# Reading an antibody interface with ThiS

The target is ThiS, a small sulfur carrier protein from Lactobacillaceae. Its site spans several strands and loops and reaches the C-terminal tail, mixing acidic, polar and hydrophobic side chains.

Target sequence: MINVNGEQVDQMVGKTLTDLLKVKTDMMQNVVVELNGEIIHRDQLDTKILVENDHVELISFVGGG

Starting antibody Fv: VH: QVQLVQSGAEVKKPGESLKISCKGSGYTFTSHSLGWVRQKPGKGLEWVGIIYPLSGYTRYSPSFQGLVTFSADKSSSTAYLQWSSLQASDTAIYYCARIARLDGVIRLDVWGQGTTVTVSS VL: QSVLTQPPSASGTPGQRVTISCSGGSSNIGRFGVNWYQQLPATAPKLLIYNNNQRASGVSDRFSGSKSGTSASLAISGLQSVDEADYFCAAYDISQSLTLFGGGTKLTVL

All structures here are models, and computation rather than experiment decides whether a mutation strengthens, weakens or preserves binding. Numbering is sequential along each chain. Each round mutates the working design, the best so far, which changes only where stated.

## Round 1

Heavy-chain S55 hydrogen-bonds to target H55, while heavy-chain R101 forms a salt bridge with target E57 and a backbone hydrogen bond to N5. What does heavy-chain S55H+R101L do?

Prediction: The pair is predicted to be damaging, and no reliable pose emerges. Leucine cannot pair with a carboxylate, which may contribute.

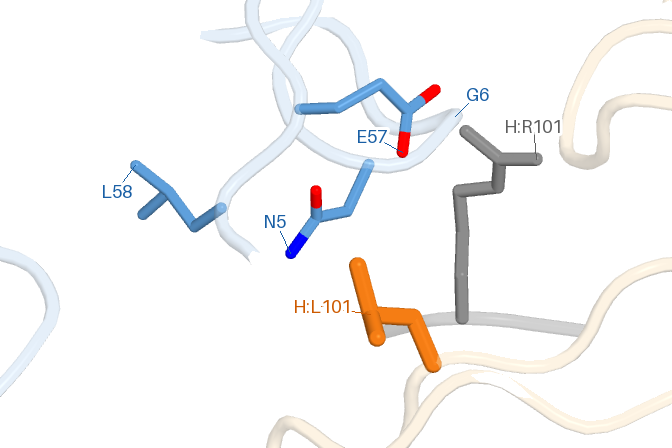
Heavy-chain R101L near target N5 and E57, with the old side chain gray, the new one orange and target residues blue. Here and below, any dashes link polar atoms that lie close in one sampled model; a bond that most other predictions lack is treated as absent in the text.

## Round 2

Heavy-chain Y52 packs against target H55 and hydrogen-bonds to E57. Heavy-chain L54 and L102 rest on target Q8 and E7, and light-chain G30 grazes the tail. How does heavy-chain Y52R+L54G+L102G with light-chain G30E fare?

Prediction: Expect damage, with placement uncertain. Removing an aromatic ring and two leucines probably sacrifices packing.

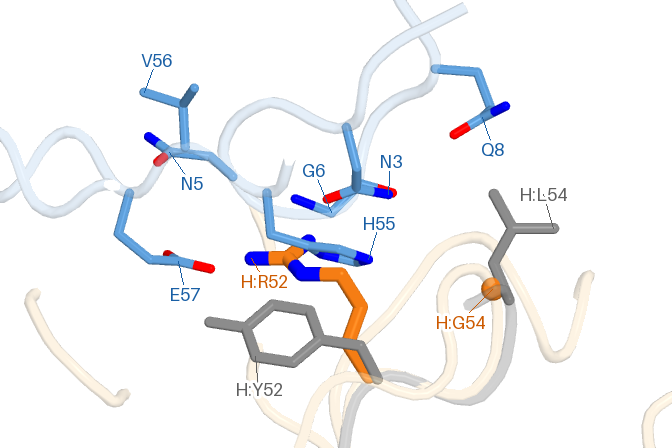
Heavy-chain Y52R+L54G, overlaid on the earlier pose, near target Q8, H55 and E57.

## Round 3

Neither heavy-chain A100 nor light-chain G33 makes steady target contact. What follows from heavy-chain A100S with light-chain G33L?

Prediction: Both together are predicted to be tolerated, but are not carried forward. The leucine reaches target V62, while heavy-chain contacts with target H55, I59 and S60 are lost, perhaps cancelling the gain.

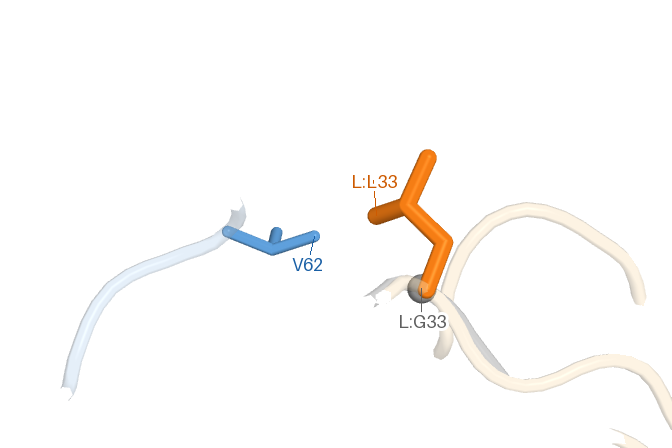
Light-chain G33L beside target V62.

## Round 4

Heavy-chain R101 holds target N5 and E57, heavy-chain G104 pairs backbones with target S60, and heavy-chain I106 packs on target I59. Light-chain S97 brushes target E34 and I39. What about heavy-chain R101P+G104P+I106N with light-chain S97A?

Prediction: The set is predicted to be damaging and has no dependable pose. Proline lacks a backbone NH and restricts loop shape, so it may disrupt CDR-H3's backbone bonds.

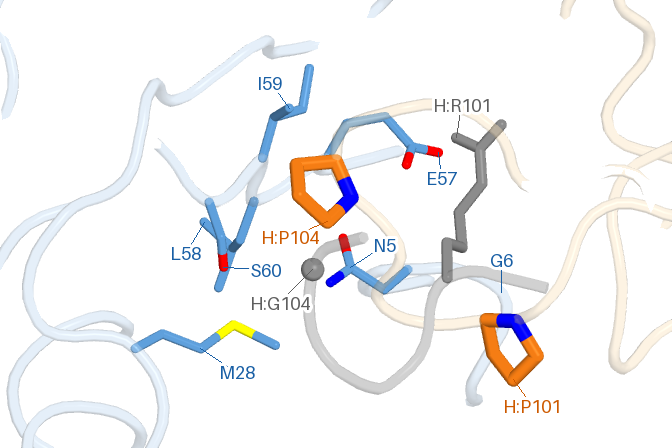
Heavy-chain R101P+G104P, overlaid on the earlier pose, near target N5, E57 and S60.

## Round 5

Heavy-chain H32 grazes target G6, heavy-chain S55 bonds to target H55, and heavy-chain L102 packs on target E7. Light-chain R31 pairs backbones with target V62. How does heavy-chain H32Y+S55D+L102E with light-chain R31L compare?

Prediction: This combination is predicted to be advantageous and becomes the working design. The aspartate keeps the bond to target H55, possibly as a better acceptor. The tyrosine makes no steady contact, the glutamate skims target N5 and M27, and the leucine skims target S60 through V62. These contacts do not clearly explain the gain.

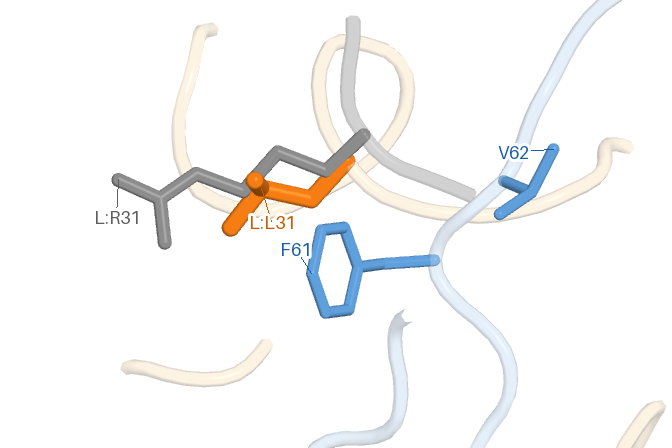
Light-chain R31L beside target F61 and V62.

## Round 6

Heavy-chain Y57 packs on target N36 and H55 and bonds to the N36 backbone. Light-chain L31 lightly touches target S60 through V62, and light-chain F32 covers target V32, I59 and F61. What does heavy-chain Y57N with light-chain L31S+F32L do?

Prediction: Severe damage is expected, without a trustworthy pose. All three side chains shrink, plausibly giving up too much packing at once.

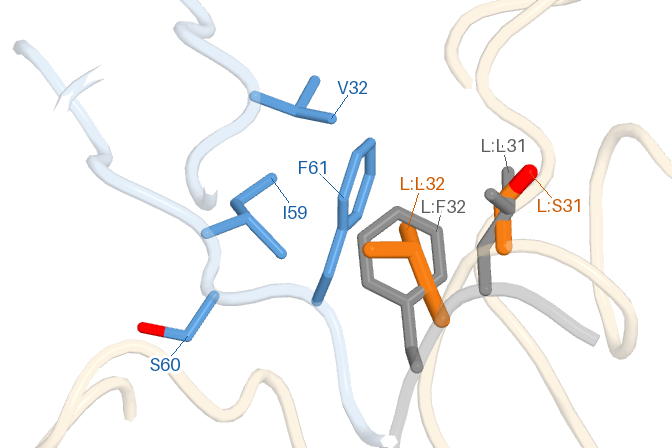
Light-chain L31S+F32L near target V32, I59 and F61.

## Round 7

Heavy-chain L54 rests on target Q8, and light-chain F32 covers target V32, I59 and F61. What happens with heavy-chain L54D and light-chain F32L?

Prediction: The pair is predicted to be advantageous and is kept. The aspartate retains target Q8 and adds a hydrogen bond to N3, apparently suiting this polar edge. The leucine still packs on target I59 and F61, and light-chain S97 gains a bond to target E34. Light-chain F32L alone therefore seems unlikely to explain round 6.

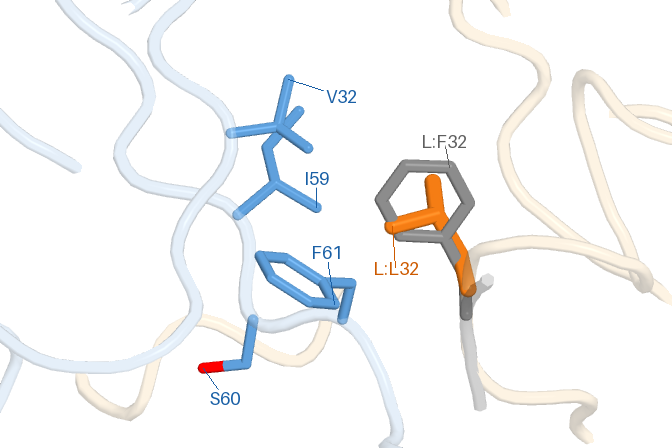
Light-chain F32L near target V32, I59 and F61.

## Round 8

Heavy-chain S31 grazes target G6 and E7, and heavy-chain G104 pairs with target S60. Light-chain Y92 and S97 both hydrogen-bond to target E34. How does heavy-chain S31A+G104R with light-chain Y92A+S97T fare?

Prediction: These mutations are predicted to be highly damaging, leaving the pose unresolved. Arginine may crowd the backbone pairing, while alanine at light-chain 92 removes a partner for target E34.

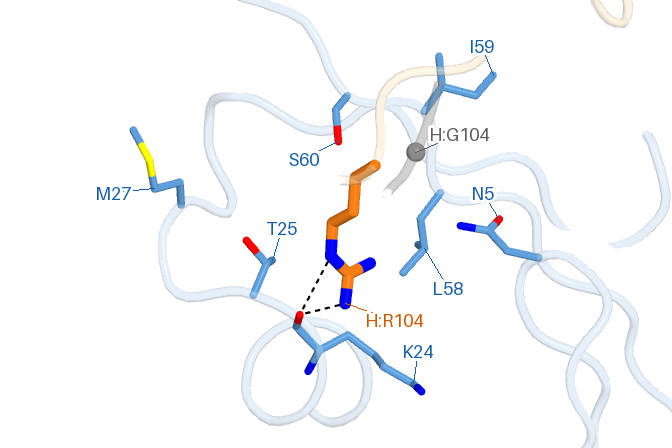
Heavy-chain G104R near target L58, I59 and S60.

## Round 9

Heavy-chain E102 barely reaches target N5. Light-chain Y92 bonds to target E34 and packs on I59. What comes of heavy-chain E102L with light-chain Y92R?

Prediction: The pair is expected to be strongly damaging, with no secure placement. Arginine could in principle pair with target E34, and the leucine restores a starting residue, so the cause is unclear.

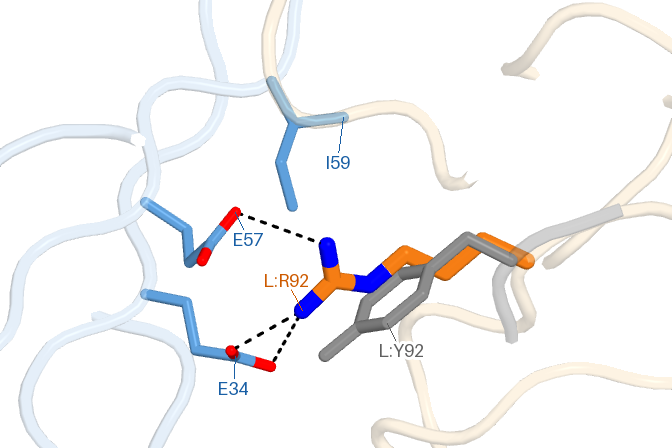
Light-chain Y92R near target E34, E57 and I59.

## Round 10

Heavy-chain G104 pairs with target S60, which heavy-chain V105 grazes. Light-chain Y92 contacts target E34 and I59. What about heavy-chain G104I+V105N with light-chain Y92K?

Prediction: Heavy damage is predicted, and the pose is uncertain. Branched isoleucine may fit poorly where glycine lets the backbones approach, though no mutation is isolated.

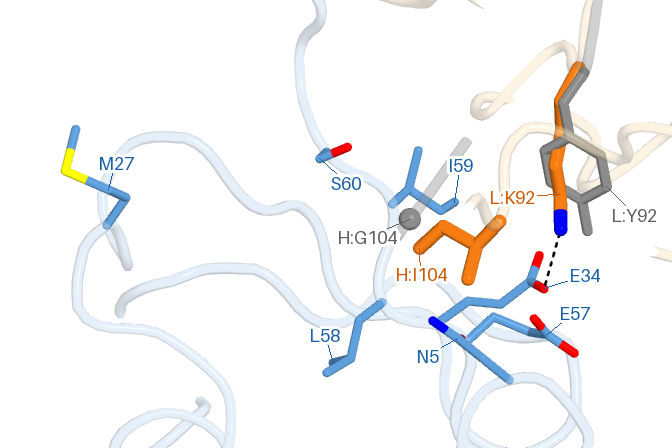
Heavy-chain G104I and light-chain Y92K near target E34, I59 and S60.

## Round 11

Heavy-chain D54, D55 and G104 hydrogen-bond to target N3, H55 and S60, respectively. Light-chain L31 packs on target F61 and pairs backbones with V62. What does heavy-chain D54R+D55S+G104N with light-chain L31S do?

Prediction: This set is predicted to be very damaging and cannot be placed reliably. Charge reversal, lost hydrophobic packing and replacement of the glycine could each contribute.

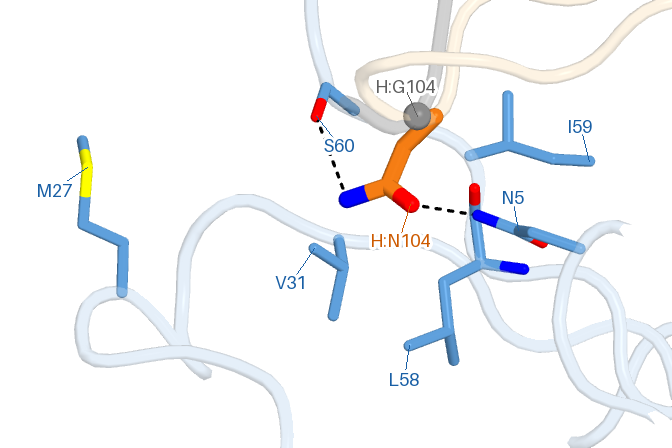
Heavy-chain G104N near target L58, I59 and S60.

## Round 12

Heavy-chain V105 grazes target S60, and light-chain G33 grazes target V62. Light-chain Y92 contacts target E34 and I59, while light-chain L98 has no steady partner. How does heavy-chain V105G with light-chain G33L+Y92K+L98A compare?

Prediction: The combination is predicted to be advantageous and becomes the working design. The lysine forms a salt bridge with target E34, and the leucine packs along S60 through G63. The glycine brushes target E57, and the alanine makes no steady contact. Heavy-chain R101 moves its salt bridge from target E57 to E7. Charge pairing and tail packing probably help, but both light-chain mutations appeared earlier without a gain, so context seems to matter.

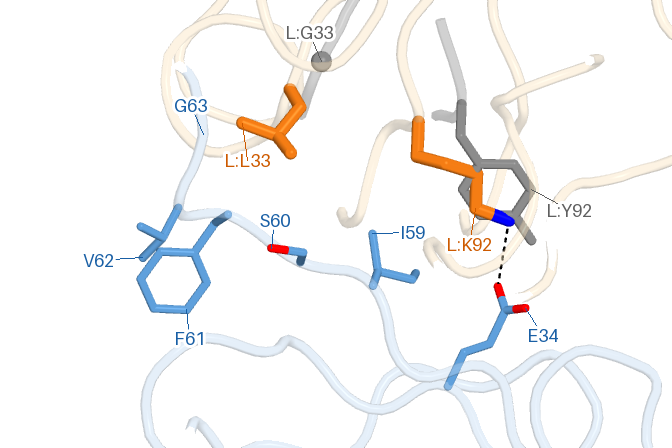
Light-chain G33L+Y92K near target E34 and S60 through G63.

## Round 13

Heavy-chain Y32 and G104 now pair backbones with target G6 and L58. Heavy-chain R101 holds target N5 and E7, and heavy-chain E102 skims target N5. What follows from heavy-chain Y32D+R101K+E102S+G104M?

Prediction: Expect major damage, with no convincing pose. Lysine preserves the charge, but perhaps not arginine's bonding geometry, and methionine may obstruct backbone pairing.

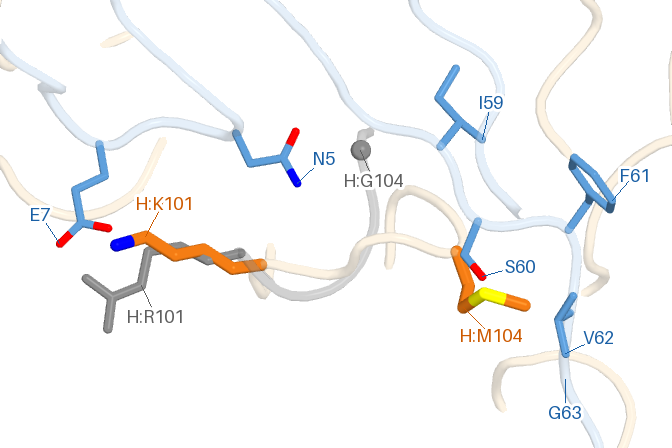
Heavy-chain R101K+G104M, overlaid on the earlier pose, near target N5, E7 and S60.

## Round 14

Heavy-chain D103 and light-chain S97 bond to the backbones of target S60 and G37, respectively. Light-chain L33 packs along the target's tail, where light-chain N53 grazes target G64. How does heavy-chain D103S with light-chain L33Q+N53S+S97P fare?

Prediction: The set is predicted to be severely damaging. Both hydrogen bonds disappear, the glutamine only brushes target S60, and light-chain S53 has no steady contact. Heavy-chain R101 also loses its bond to target N5. Small gains at target Q8 and I59 apparently cannot compensate.

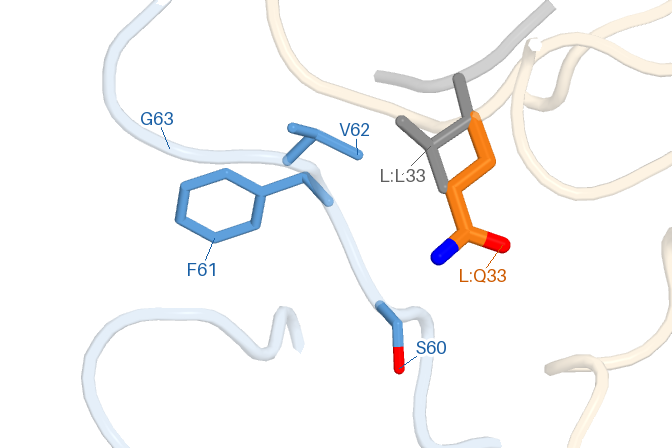
Light-chain L33Q beside target S60 through G63.

## Round 15

Heavy-chain S31 grazes target G6 and E7, while heavy-chain Y52 packs on target N3, G6 and H55 and bonds to E57. Light-chain K92 pairs with target E34, and light-chain S95 has no steady partner. What about heavy-chain S31T+Y52R with light-chain K92Y+S95I?

Prediction: Extensive damage is expected, and placement is doubtful. Giving up both a well-packed ring and a salt bridge is a plausible cause.

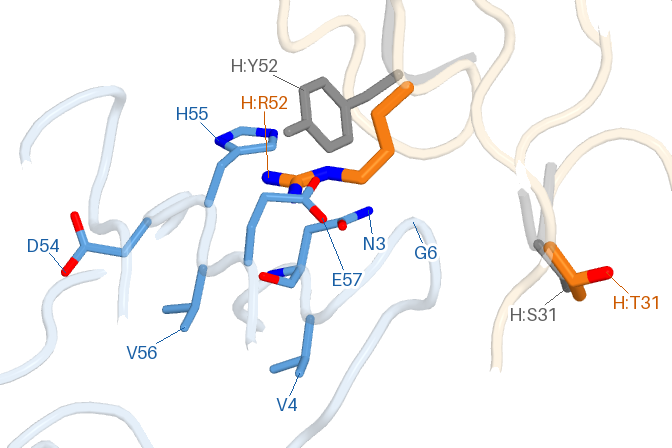
Heavy-chain S31T+Y52R, overlaid on the earlier pose, near target N3, G6, H55 and E57.

## Round 16

Heavy-chain Y52 contacts target N3, G6, H55 and E57, heavy-chain R101 holds target N5 and E7, and heavy-chain G104 pairs with target L58. Light-chain I94 rests on target I39. What does heavy-chain Y52S+R101H+G104S with light-chain I94V do?

Prediction: This is predicted to be highly damaging, with no settled pose. Serine cannot reproduce the ring's packing, and mostly neutral histidine probably weakens the charge pair.

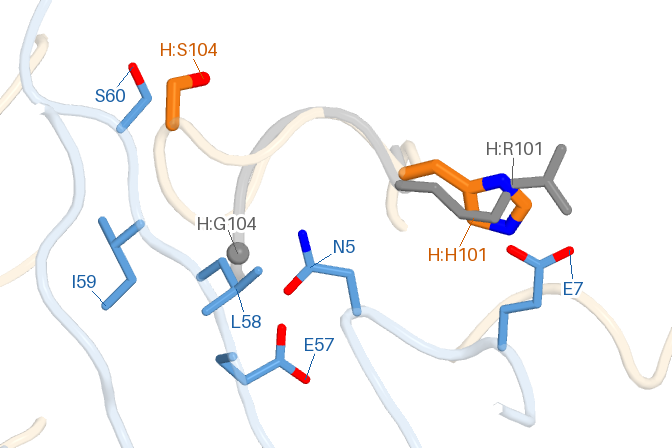
Heavy-chain R101H+G104S, overlaid on the earlier pose, near target N5, E7 and L58.

## Round 17

Heavy-chain S31 grazes target G6 and E7, heavy-chain A100 has no steady contact, and light-chain L32 packs on target I59 and F61. How does heavy-chain S31G+A100S with light-chain L32P compare?

Prediction: The trio is predicted to be advantageous and is kept. The new residues touch lightly: glycine at target G6 and E7, serine at N5, and proline at S60 and F61. However, heavy-chain D103 gains packing and another hydrogen bond at target S60, and light-chain L31 packs on target F61. The benefit may be indirect, through loop shape.

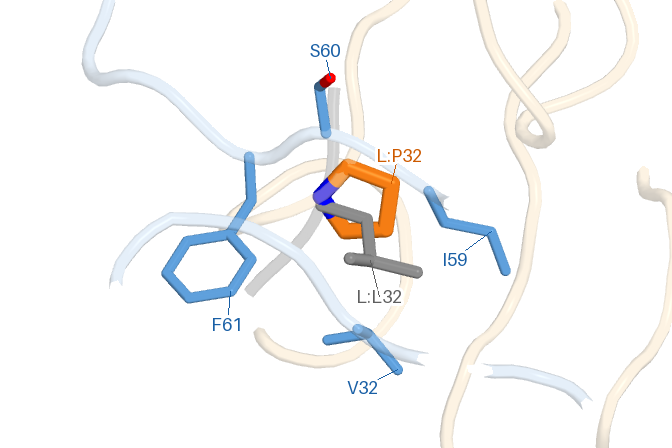
Light-chain L32P near target I59, S60 and F61.

## The resulting design

The best design combines rounds 5, 7, 12 and 17. Its modelled interface is confident, and it is predicted to bind far better than the start.

Final sequence: VH: QVQLVQSGAEVKKPGESLKISCKGSGYTFTGYSLGWVRQKPGKGLEWVGIIYPDDGYTRYSPSFQGLVTFSADKSSSTAYLQWSSLQASDTAIYYCARISREDGGIRLDVWGQGTTVTVSS VL: QSVLTQPPSASGTPGQRVTISCSGGSSNIGLPLVNWYQQLPATAPKLLIYNNNQRASGVSDRFSGSKSGTSASLAISGLQSVDEADYFCAAKDISQSATLFGGGTKLTVL

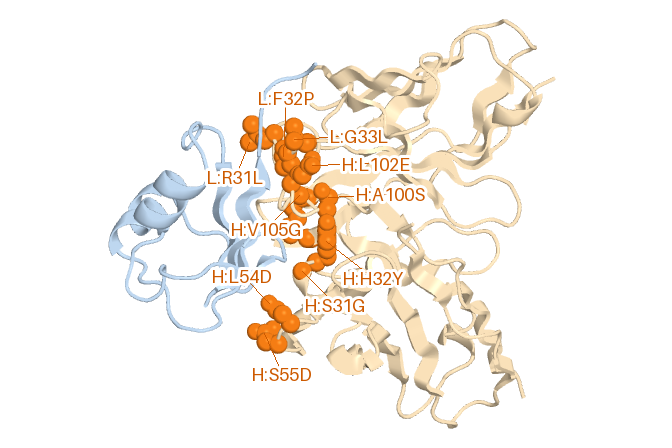
The final complex, with the target pale blue, the binder pale orange and side chains that differ from the start as orange spheres.

## What ThiS wants from a binder

The predictions favor positive partners for the target's glutamates: heavy-chain R101 at E7, and heavy-chain R59 and light-chain K92 at E34, supported by the hydroxyl of light-chain S97. Around target N3, H55 and E57, they favor tyrosines at heavy-chain 52 and 57 and aspartates at 54 and 55.

Along target L58 to S60, they favor close backbone pairing through heavy-chain G104 and hydrogen bonds from heavy-chain D103. Light-chain L31, L33 and I94 supply nonpolar packing against target F61, S60, and V32 and I59, respectively, while light-chain 32 need not be aromatic.

Every variant replacing heavy-chain Y52, R101 or G104 is predicted to be damaging, as are those making light-chain L31 or L33 polar. These mutations always came with others, so individual blame is uncertain, but the predictions favor avoiding them.